Our target is the sporulation initiation inhibitor protein Soj from Verrucomicrobiota. The site is mostly helical, a hydrophobic patch bordered by charged and polar side chains.

Here is the target: MARKIAFLNYKGGVGKTSLIVNTAASLARRGMRVLLMDFDTQSNASIWLMKLERWNKINATGTGSIYSIFDPGVTRLKDCVIKDVVEGKDGEKLLPGLDLVPTTFNLVDLEGEYKPDPKRPSYVIFQEQLAEIESNYDFILFDCPPNVLRASQNGVYCAGEIYVPSNPDALSLIGFTLLVEKLLRFQQSSASFRTTAMGPASQVYGIVFNSIKANTDIEVPKMRMQLRLNQFKTQKRGCAPAAKICTTQIRDAMIVRRAVTLGLPVFLVGTEGSEADSVANDYMRLATEIIENAPPEIK

And here is our starting minibinder, 70 residues with three helices: SVEEIYEMLNDFMSTISGSPFKTEVDLNNPKEVQALIDLLSDYEDDFDIEQRKQARSIISKLRDLLDELQ

Predicted structure:
Amino acid sequence: MARKIAFLNYKGGVGKTSLIVNTAASLARRGMRVLLMDFDTQSNASIWLMKLERWNKINATGTGSIYSIFDPGVTRLKDCVIKDVVEGKDGEKLLPGLDLVPTTFNLVDLEGEYKPDPKRPSYVIFQEQLAEIESNYDFILFDCPPNVLRASQNGVYCAGEIYVPSNPDALSLIGFTLLVEKLLRFQQSSASFRTTAMGPASQVYGIVFNSIKANTDIEVPKMRMQLRLNQFKTQKRGCAPAAKICTTQIRDAMIVRRAVTLGLPVFLVGTEGSEADSVANDYMRLATEIIENAPPEIK
Amino acid sequence: SVEEIYEMLNDFMSTISGSPFKTEVDLNNPKEVQALIDLLSDYEDDFDIEQRKQARSIISKLRDLLDELQ
């Protein structure tokens, strides 16, 4: 069974896309079979990994993307998987084991066109189709934007674990509190559709301090976040008993922006001993920490 | 006043979180005030009816404060 992990925060500017892309790439670098599903209507992860030329072909129609899965009878999830998506300039596969289901701008239009069915909500669609492909993967990662779009709820619905990219500041504490409340509301509204085979609803398993600038003292924000997390754990509200602030922190670095331009994960851009190597090592340590922070097995 | 806004925000967040909440957002910093307005506004559609009224009231006072700071 694949571990299904949603990355989300309702506060913007936390570096969610760079975190999930480089975490997925780091897991694949460790030999894991990884699927990244992009539910973010901004399409940043999709554009990053496909580069603009490949992405534009899919974006023209939405066919072969998250958007097309909502048009029944046209496209199946298995047919939207782009295997080994990280390519060099000549199409050579630079990172075997990282697959992508892309998104397109058309996904925004879905909210206006979709007719809700109270007997079959749109957020169950991806869970139903995962059975055909899930056994191919060790990890399935969902890039989930902080919005009410029905498509993005599929990531939260499918996931067992939630990782929260965060800045080390007071506003991020408010953002985390609101995220937990939204998760609880969604868990309540979606509970009647969950089967025993799906296991428990998703819970927060990790908070990741991301884009940490040099000379930033994070101890007070970290302590505040830890206290809030402990309160939610004690209350059994949306956070797993094992939930933690990850010991791995991701430093801010200019090379991450260059990696976006090149369409590569950071570890494929830098050279040994460079700043890129340091940030690449942060992502590798995070991948190891996520592997080790697995939920208790469910029989 | 700034103190009134802190009380309103802390009460609102305490109700949402189910435990005492004390924010340390700097309401004398225009950038932090704007970021807080943006966060609450982006979440607005997720609030229930009563929470949305409270959030809109807080946002309105934050906008007034932002105008005074600039």
């Amino acid at each position: 069974m694949a571990r299904k992990i949603a990355f989300l925060n309702y506060k913007g500017g936390v570096g969610k896309t760079s975190l999930i892309v480089n975490t997925a790439a780091s897991l694949a670098r460790r030999g894991m079979r990884v699927l990244l599903m992009d539910f973010d209507t901004q399409s940043n992860a999709s554009i990053w990994l496909m580069k603009l030329e490949r992405w534009n072909k899919i974006n023209a129609t939405g066919t072969g993307s998250i958007y097309s899965i909502f048009d029944p009878g046209v496209t199946r999830l298995k047919d939207c998987v782009i295997k080994d998506v990280v390519e060099g300039k000549d199409g050579e596969k630079l990172l075997p084991g990282l697959d992508l289901v892309p998104t397109t701008f058309n996904l925004v239009d879905l909210e206006g066109e979709y007719k809700p069915d109270p007997k079959r909500p749109s957020y169950v669609i991806f869970q139903e189709q995962l059975a055909e492909i899930e056994s191919n993967y060790d990890f399935i990662l969902f890039d989930c934007p902080p919005n009410v779009l029905r498509a993005s709820q599929n990531g939260v619905y499918c996931a067992g674990e939630i990782y929260v990219p965060s800045n080390p500041d007071a506003l991020s504490l408010i953002g985390f509190t609101l995220l937990v409340e939204k998760l609880l509301r969604f868990q309540q509204s979606s509970a009647s559709f969950r089967t025993t085979a799906m296991g428990p609803a998703s819970q927060v398993y990790g908070i990741v301090f991301n884009s940490i600038k040099a000379n930033t003292d994070i101890e007070v924000p970290k302590m505040r976040m830890q206290l809030r997390l402990n309160q939610f754990k004690t209350q059994k509200r949306g956070c797993a008993p094992a939930a933690k602030i990850c010991t791995t922190q991701i430093r801010d670095a200019m090379i991450v922006r260059r990696a976006v331009t090149l369409g590569l994960p950071v570890f494929l851009v830098g050279t040994e001993g460079s700043e890129a190597d340091s940030v690449a090592n942060d992502y590798m340590r995070l991948a190891t920490e996520i592997i080790e922070n697995a939920p208790p097995e469910i029989k | 006043s700034v103190e009134e806004i802190y009380e309103m925000l802390n009460d609102f967040m305490s109700t949402i979180s189910g435990s005492p909440f004390k924010t340390e957002v700097d309401l004398n910093n225009p950038k932090e005030v704007q970021a807080l307005i943006d966060l609450l506004s982006d979440y607005e559609d997720d609030f229930d009816i009563e929470q949305r009224k409270q959030a809109r009231s807080i946002i309105s006072k934050l906008r007034d404060l932002l105008d005074e700071l600039q």

The structures and binding effects we discuss all come from computation, with nothing measured. Y10, K11 and residues numbered above 70 belong to the target, and all others we name belong to the binder.

## Round 1: I16L and L39H

We begin with I16, which touches L178, E181 and R237, and L39, which lies against K11, L171, I174 and G175. Substituting leucine and histidine gives a predicted loss. L16 keeps only E181, while H39 meets Y10 and G175. Both give up hydrophobic partners, so either could be responsible.

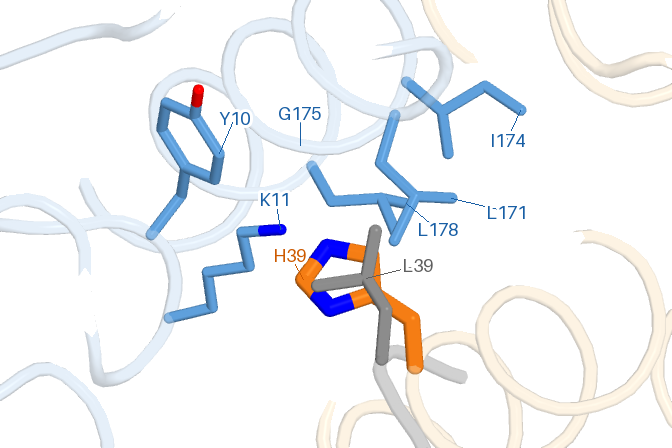
L39H, old side chain gray and new orange, with target Y10, K11, L171, I174, G175 and L178 in blue. The close-ups each come from a single predicted structure, whose polar contacts are dashed; the text goes by what most predictions agree on, which may be fewer bonds.

## Round 2: T15S and D48T

T15 has no lasting contact with the target, while D48 forms a salt bridge with R185. The pair ranks better, and we carry both substitutions forward. Neither new residue engages the target steadily, though Y43 shifts its hydrogen bonding from the backbones of L178 and K182 to that of Y10. The contacts offer no clear explanation.

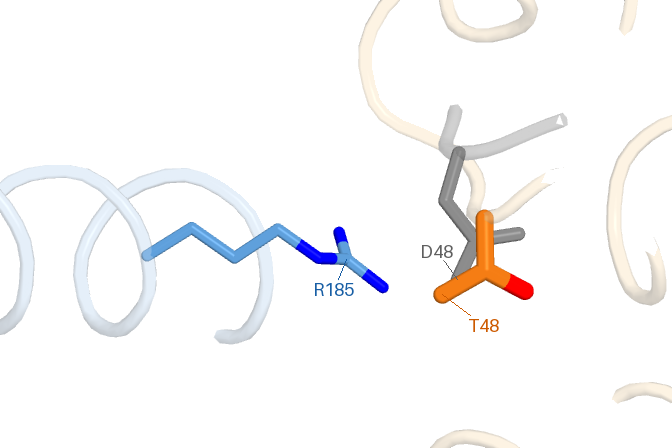
D48T beside target R185.

## Round 3: S17Y, L39V and D46L

S17 hydrogen-bonds to R228, L39 sits on the hydrophobic patch, and D46 makes a salt bridge with K182. Changing all three is predicted to be very damaging. The binder can no longer be placed reliably, so crowding by tyrosine, valine's shorter reach and the missing charge remain only possibilities.

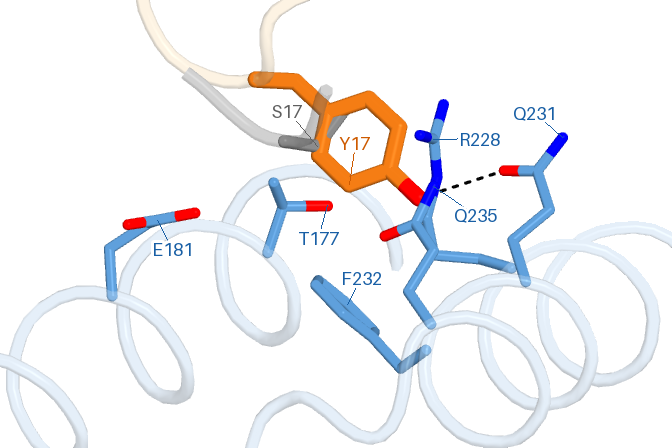
S17Y with target T177, E181, R228 and F232.

## Round 4: S19R and E24I

In the binder's first loop, S19 hydrogen-bonds to R228 and E24 pairs with R224. This variant ranks far worse than the best design so far. R19 rests against Q235, and I24 against A170 and R224. Two polar links to arginines are gone, and a more positive loop probably suits this basic edge poorly.

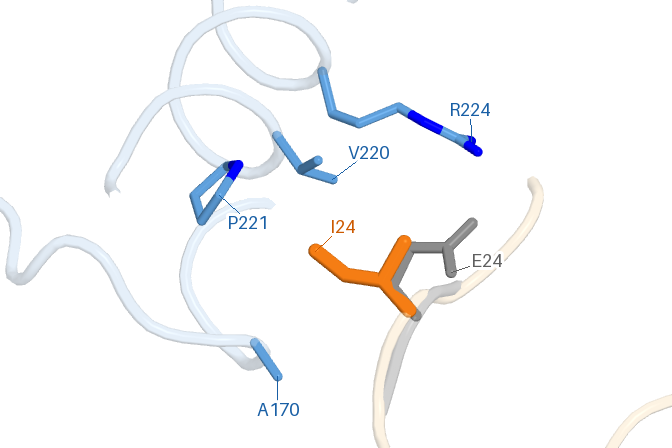
E24I with target A170, V220, P221 and R224.

## Round 5: S17V and F21W

S17 offers its hydroxyl to R228, and F21 nestles against L173, I174 and that same arginine. Here we get a large predicted loss. W21 keeps those neighbours and adds T177, but V17 only grazes the target, and S19 and P20 also lose their hydrogen bonds to R228. That network's collapse is the likely cause, whichever substitution triggers it.

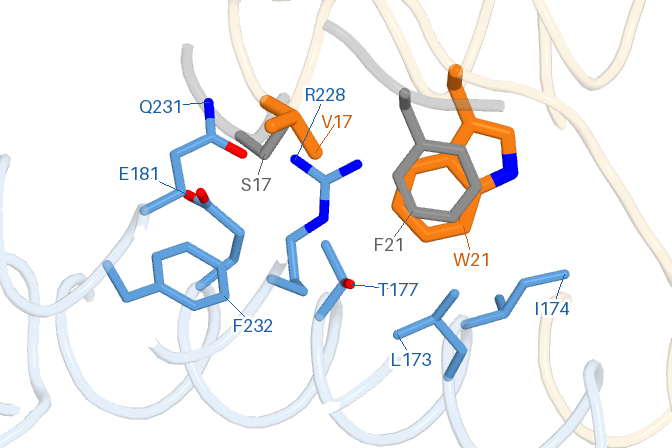
F21W and S17V with target L173, I174, T177 and R228.

## Round 6: S17T and S19Y

Both serines hydrogen-bond to R228. Replacing them is expected to hurt. T17 makes a backbone hydrogen bond with Q235, Y19 leans on Q231 and Q235, and P20 lets go of R228. Both new residues carry hydroxyls, which suggests that size and placement matter too.

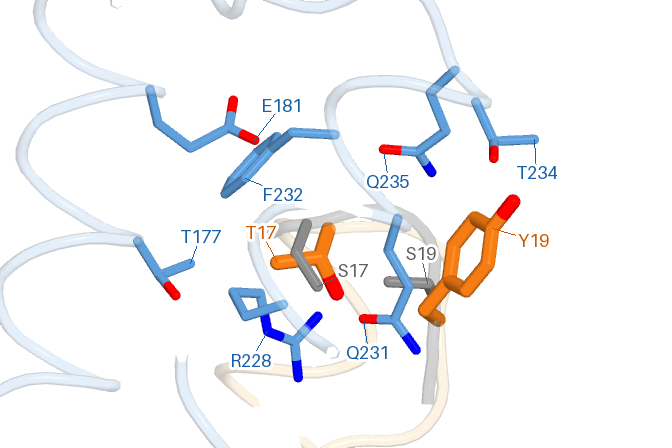
S17T and S19Y with target R228, Q231 and Q235.

## Round 7: P20I, F21Y and E24D

P20 has a backbone hydrogen bond to R228, F21 touches L173, I174 and R228, and E24 pairs with R224. The combination ranks far worse. I20 loses the hydrogen bond, Y21 adds one to the backbone of I174, and D24 keeps the salt bridge. Perhaps the loop needs proline's rigidity, or the extra hydroxyl fits awkwardly among hydrophobic residues.

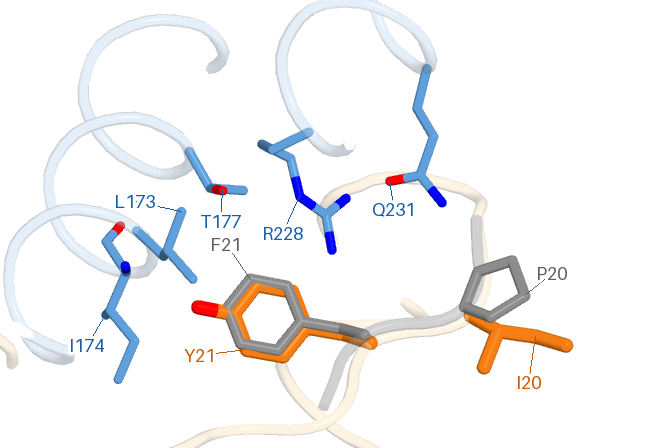
F21Y and P20I with target L173, I174, R228 and Q231.

## Round 8: S57D

S57, in the third helix, has no steady partner on the target. Aspartate is predicted to be tolerated, ranking about the same, and we keep serine. D57 finds no partner either, which probably explains why the charge matters little.

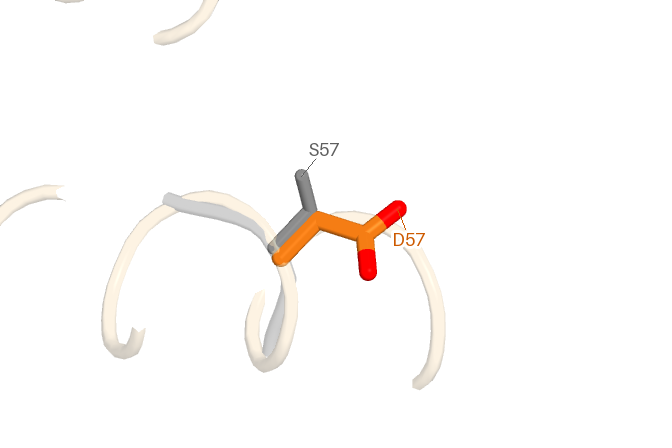
S57D, with no target residue near enough to draw.

## Round 9: M13Q, I16N and D46M

M13 lies across I174, T177 and L178, I16 touches E181, and D46 engages K182 and R185. The predicted loss is large, and no dependable binding arrangement emerges. Making the first helix more polar while removing a salt bridge could account for it, but we cannot separate the effects.

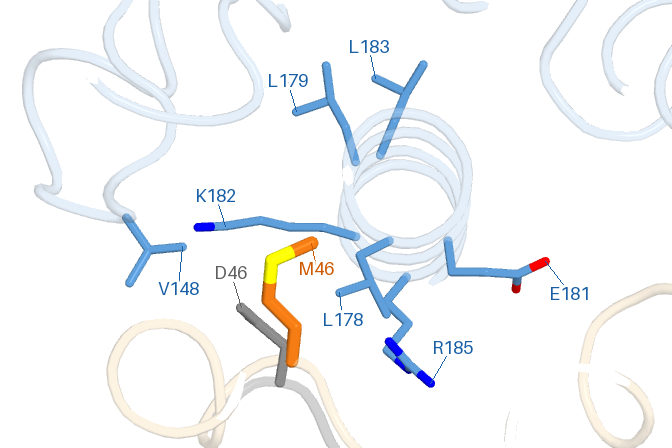
D46M, laid onto the earlier design's pose, with target L178, K182 and R185.

## Round 10: Y43R and F47Q

Both rings rest on L178, and Y43 also reaches Y10, L179 and K182. These substitutions are predicted to be damaging. R43 merely brushes K182, and Q47 hardly reaches R185. The likely cost is the lost aromatic cover over L178.

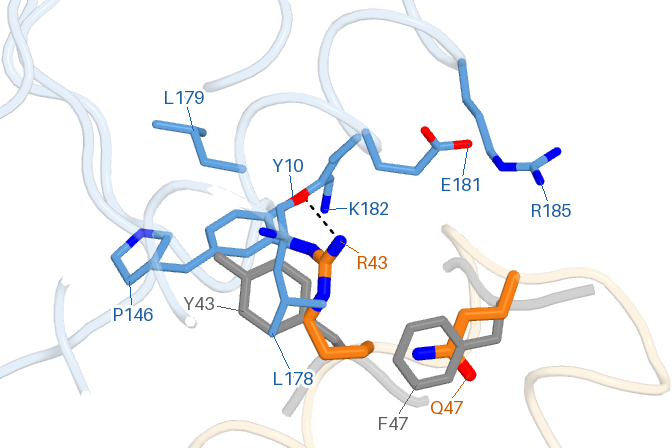
Y43R and F47Q with target Y10, L178, K182 and R185.

## Round 11: P20K and L40S

P20 bonds to R228 through its backbone, while L40 just skims L178. The variant ranks worse. K20 preserves the hydrogen bond, and S40 has no lasting contact, so the interface explains little. A looser loop or a less stable second helix might be responsible.

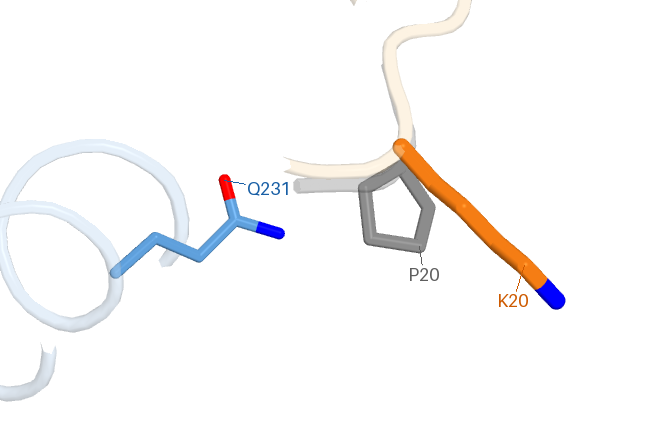
P20K beside target Q231.

## Round 12: N28S, Y43F and Q51E

N28 has no steady target contact. Y43 hydrogen-bonds to the backbone of Y10 and touches L178, L179 and K182, while Q51 hydrogen-bonds to R185. Together the substitutions give a predicted gain, and all three go forward. S28 stays unengaged, F43 fits against the same four neighbours, and E51 forms a salt bridge with R185. I16 also picks up L178. The new charge pair is a plausible reason, though this round does not isolate it.

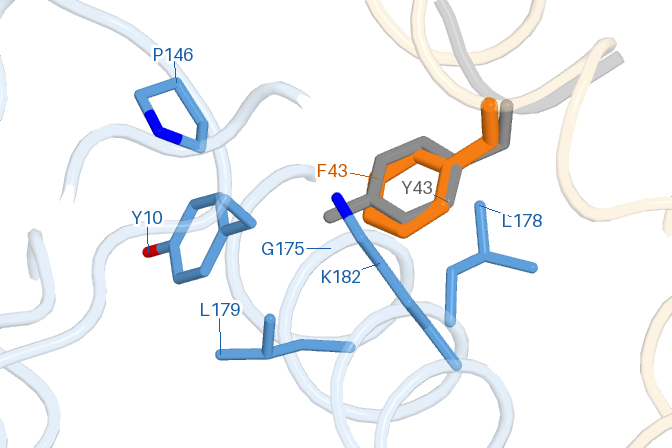
Y43F with target Y10, L178, L179 and K182.

## Round 13: E51T

Now only E51, the partner of R185, changes. Threonine is expected to hurt badly. It makes no steady contact, and I16 slips off L178. A short, neutral side chain apparently cannot replace glutamate's reach and charge.

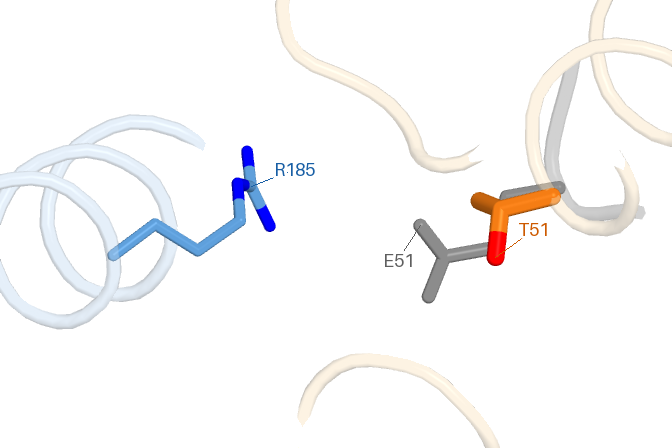
E51T beside target R185.

## Round 14: F47V

F47 reaches from the second loop onto L178. Valine ranks worse. It only grazes R185, while I16 loses L178, L39 loses L171 and F43 loses L179. The large ring seems to help seat the surrounding hydrophobic residues.

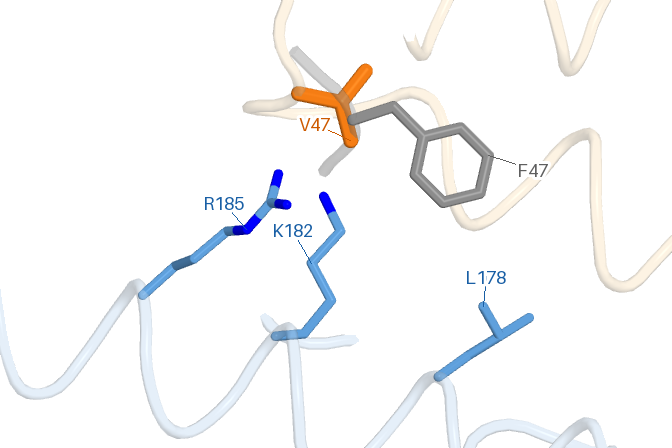
F47V with target L178, K182 and R185.

## Round 15: F43Y and D67E

F43 touches Y10, L178, L179 and K182, and D67, in the third helix, has no steady partner. The ranking is essentially unchanged, so neither substitution is kept. Y43 regains its hydrogen bond to Y10, and E67 stays unengaged. Either ring seems to serve, which points toward Q51E as the likelier source of the gain in round 12.

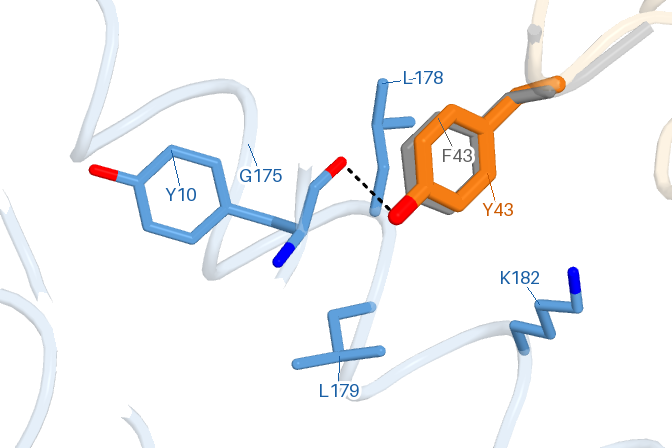
F43Y with target Y10, L178, L179 and K182.

## Round 16: G18K

G18, in the first loop, makes a backbone hydrogen bond with Q235. Lysine is predicted to be advantageous, and we keep it. K18 retains that bond and lies against R237. Two positive charges are now close together, but the added packing presumably outweighs their repulsion.

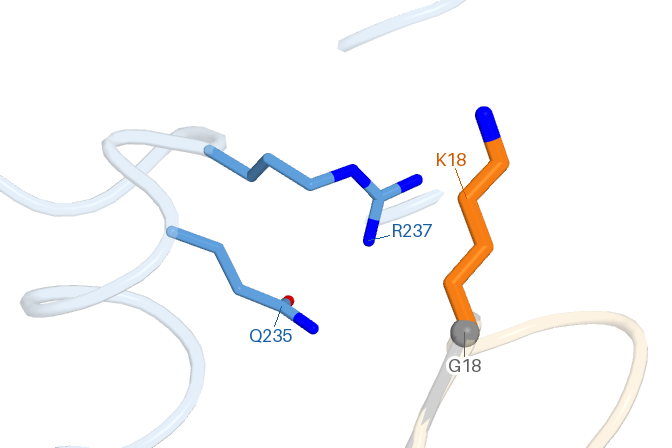
G18K with target Q235 and R237.

## Round 17: E24D

E24 both rests against R224 and forms a salt bridge with it. Aspartate ranks about the same, so glutamate stays. D24 gives up the packing but keeps the bridge, suggesting that charge matters more than length. It also hints that the loss in round 7 comes from P20I, F21Y or both.

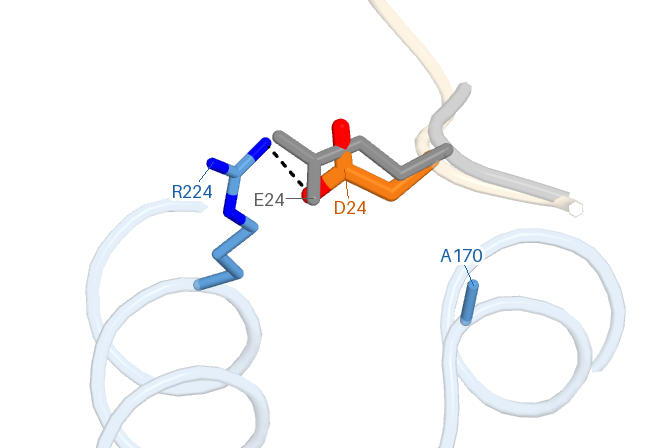
E24D with target A170 and R224.

## What this target wants

The best design overall carries T15S, G18K, N28S, Y43F, D48T and Q51E. It ranks far better than the start, with a confidently predicted interface.

Here is its sequence: SVEEIYEMLNDFMSSISKSPFKTEVDLSNPKEVQALIDLLSDFEDDFTIEERKQARSIISKLRDLLDELQ

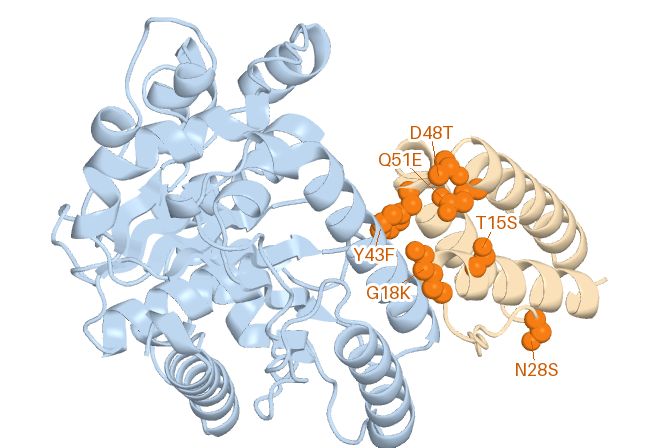
The final complex, target pale blue and binder pale orange, with side chains that differ from the start as orange spheres.

The predictions favor hydrophobic cover over target L171, I174 and L178, supplied by binder M13, I16, F21, L36, L39, F43 and F47. Position 43 accepts phenylalanine or tyrosine, and position 47 prefers its ring to valine.

Around that patch, they favor acidic side chains facing the target's basic ones: glutamate or aspartate at 24 for R224, D46 for K182, and E51 for R185. In the first loop and just before it, they favor S17, S19 and P20 for hydrogen bonding to R228, with lysine at 18 against R237.

The changes to avoid are polar residues on the hydrophobic face, bulkier replacements for those two serines, and removal of those three acids. Many of these appear only in combination, so the clearest single lessons from the predictions are lysine at 18, the ring at 47 and glutamate at 51.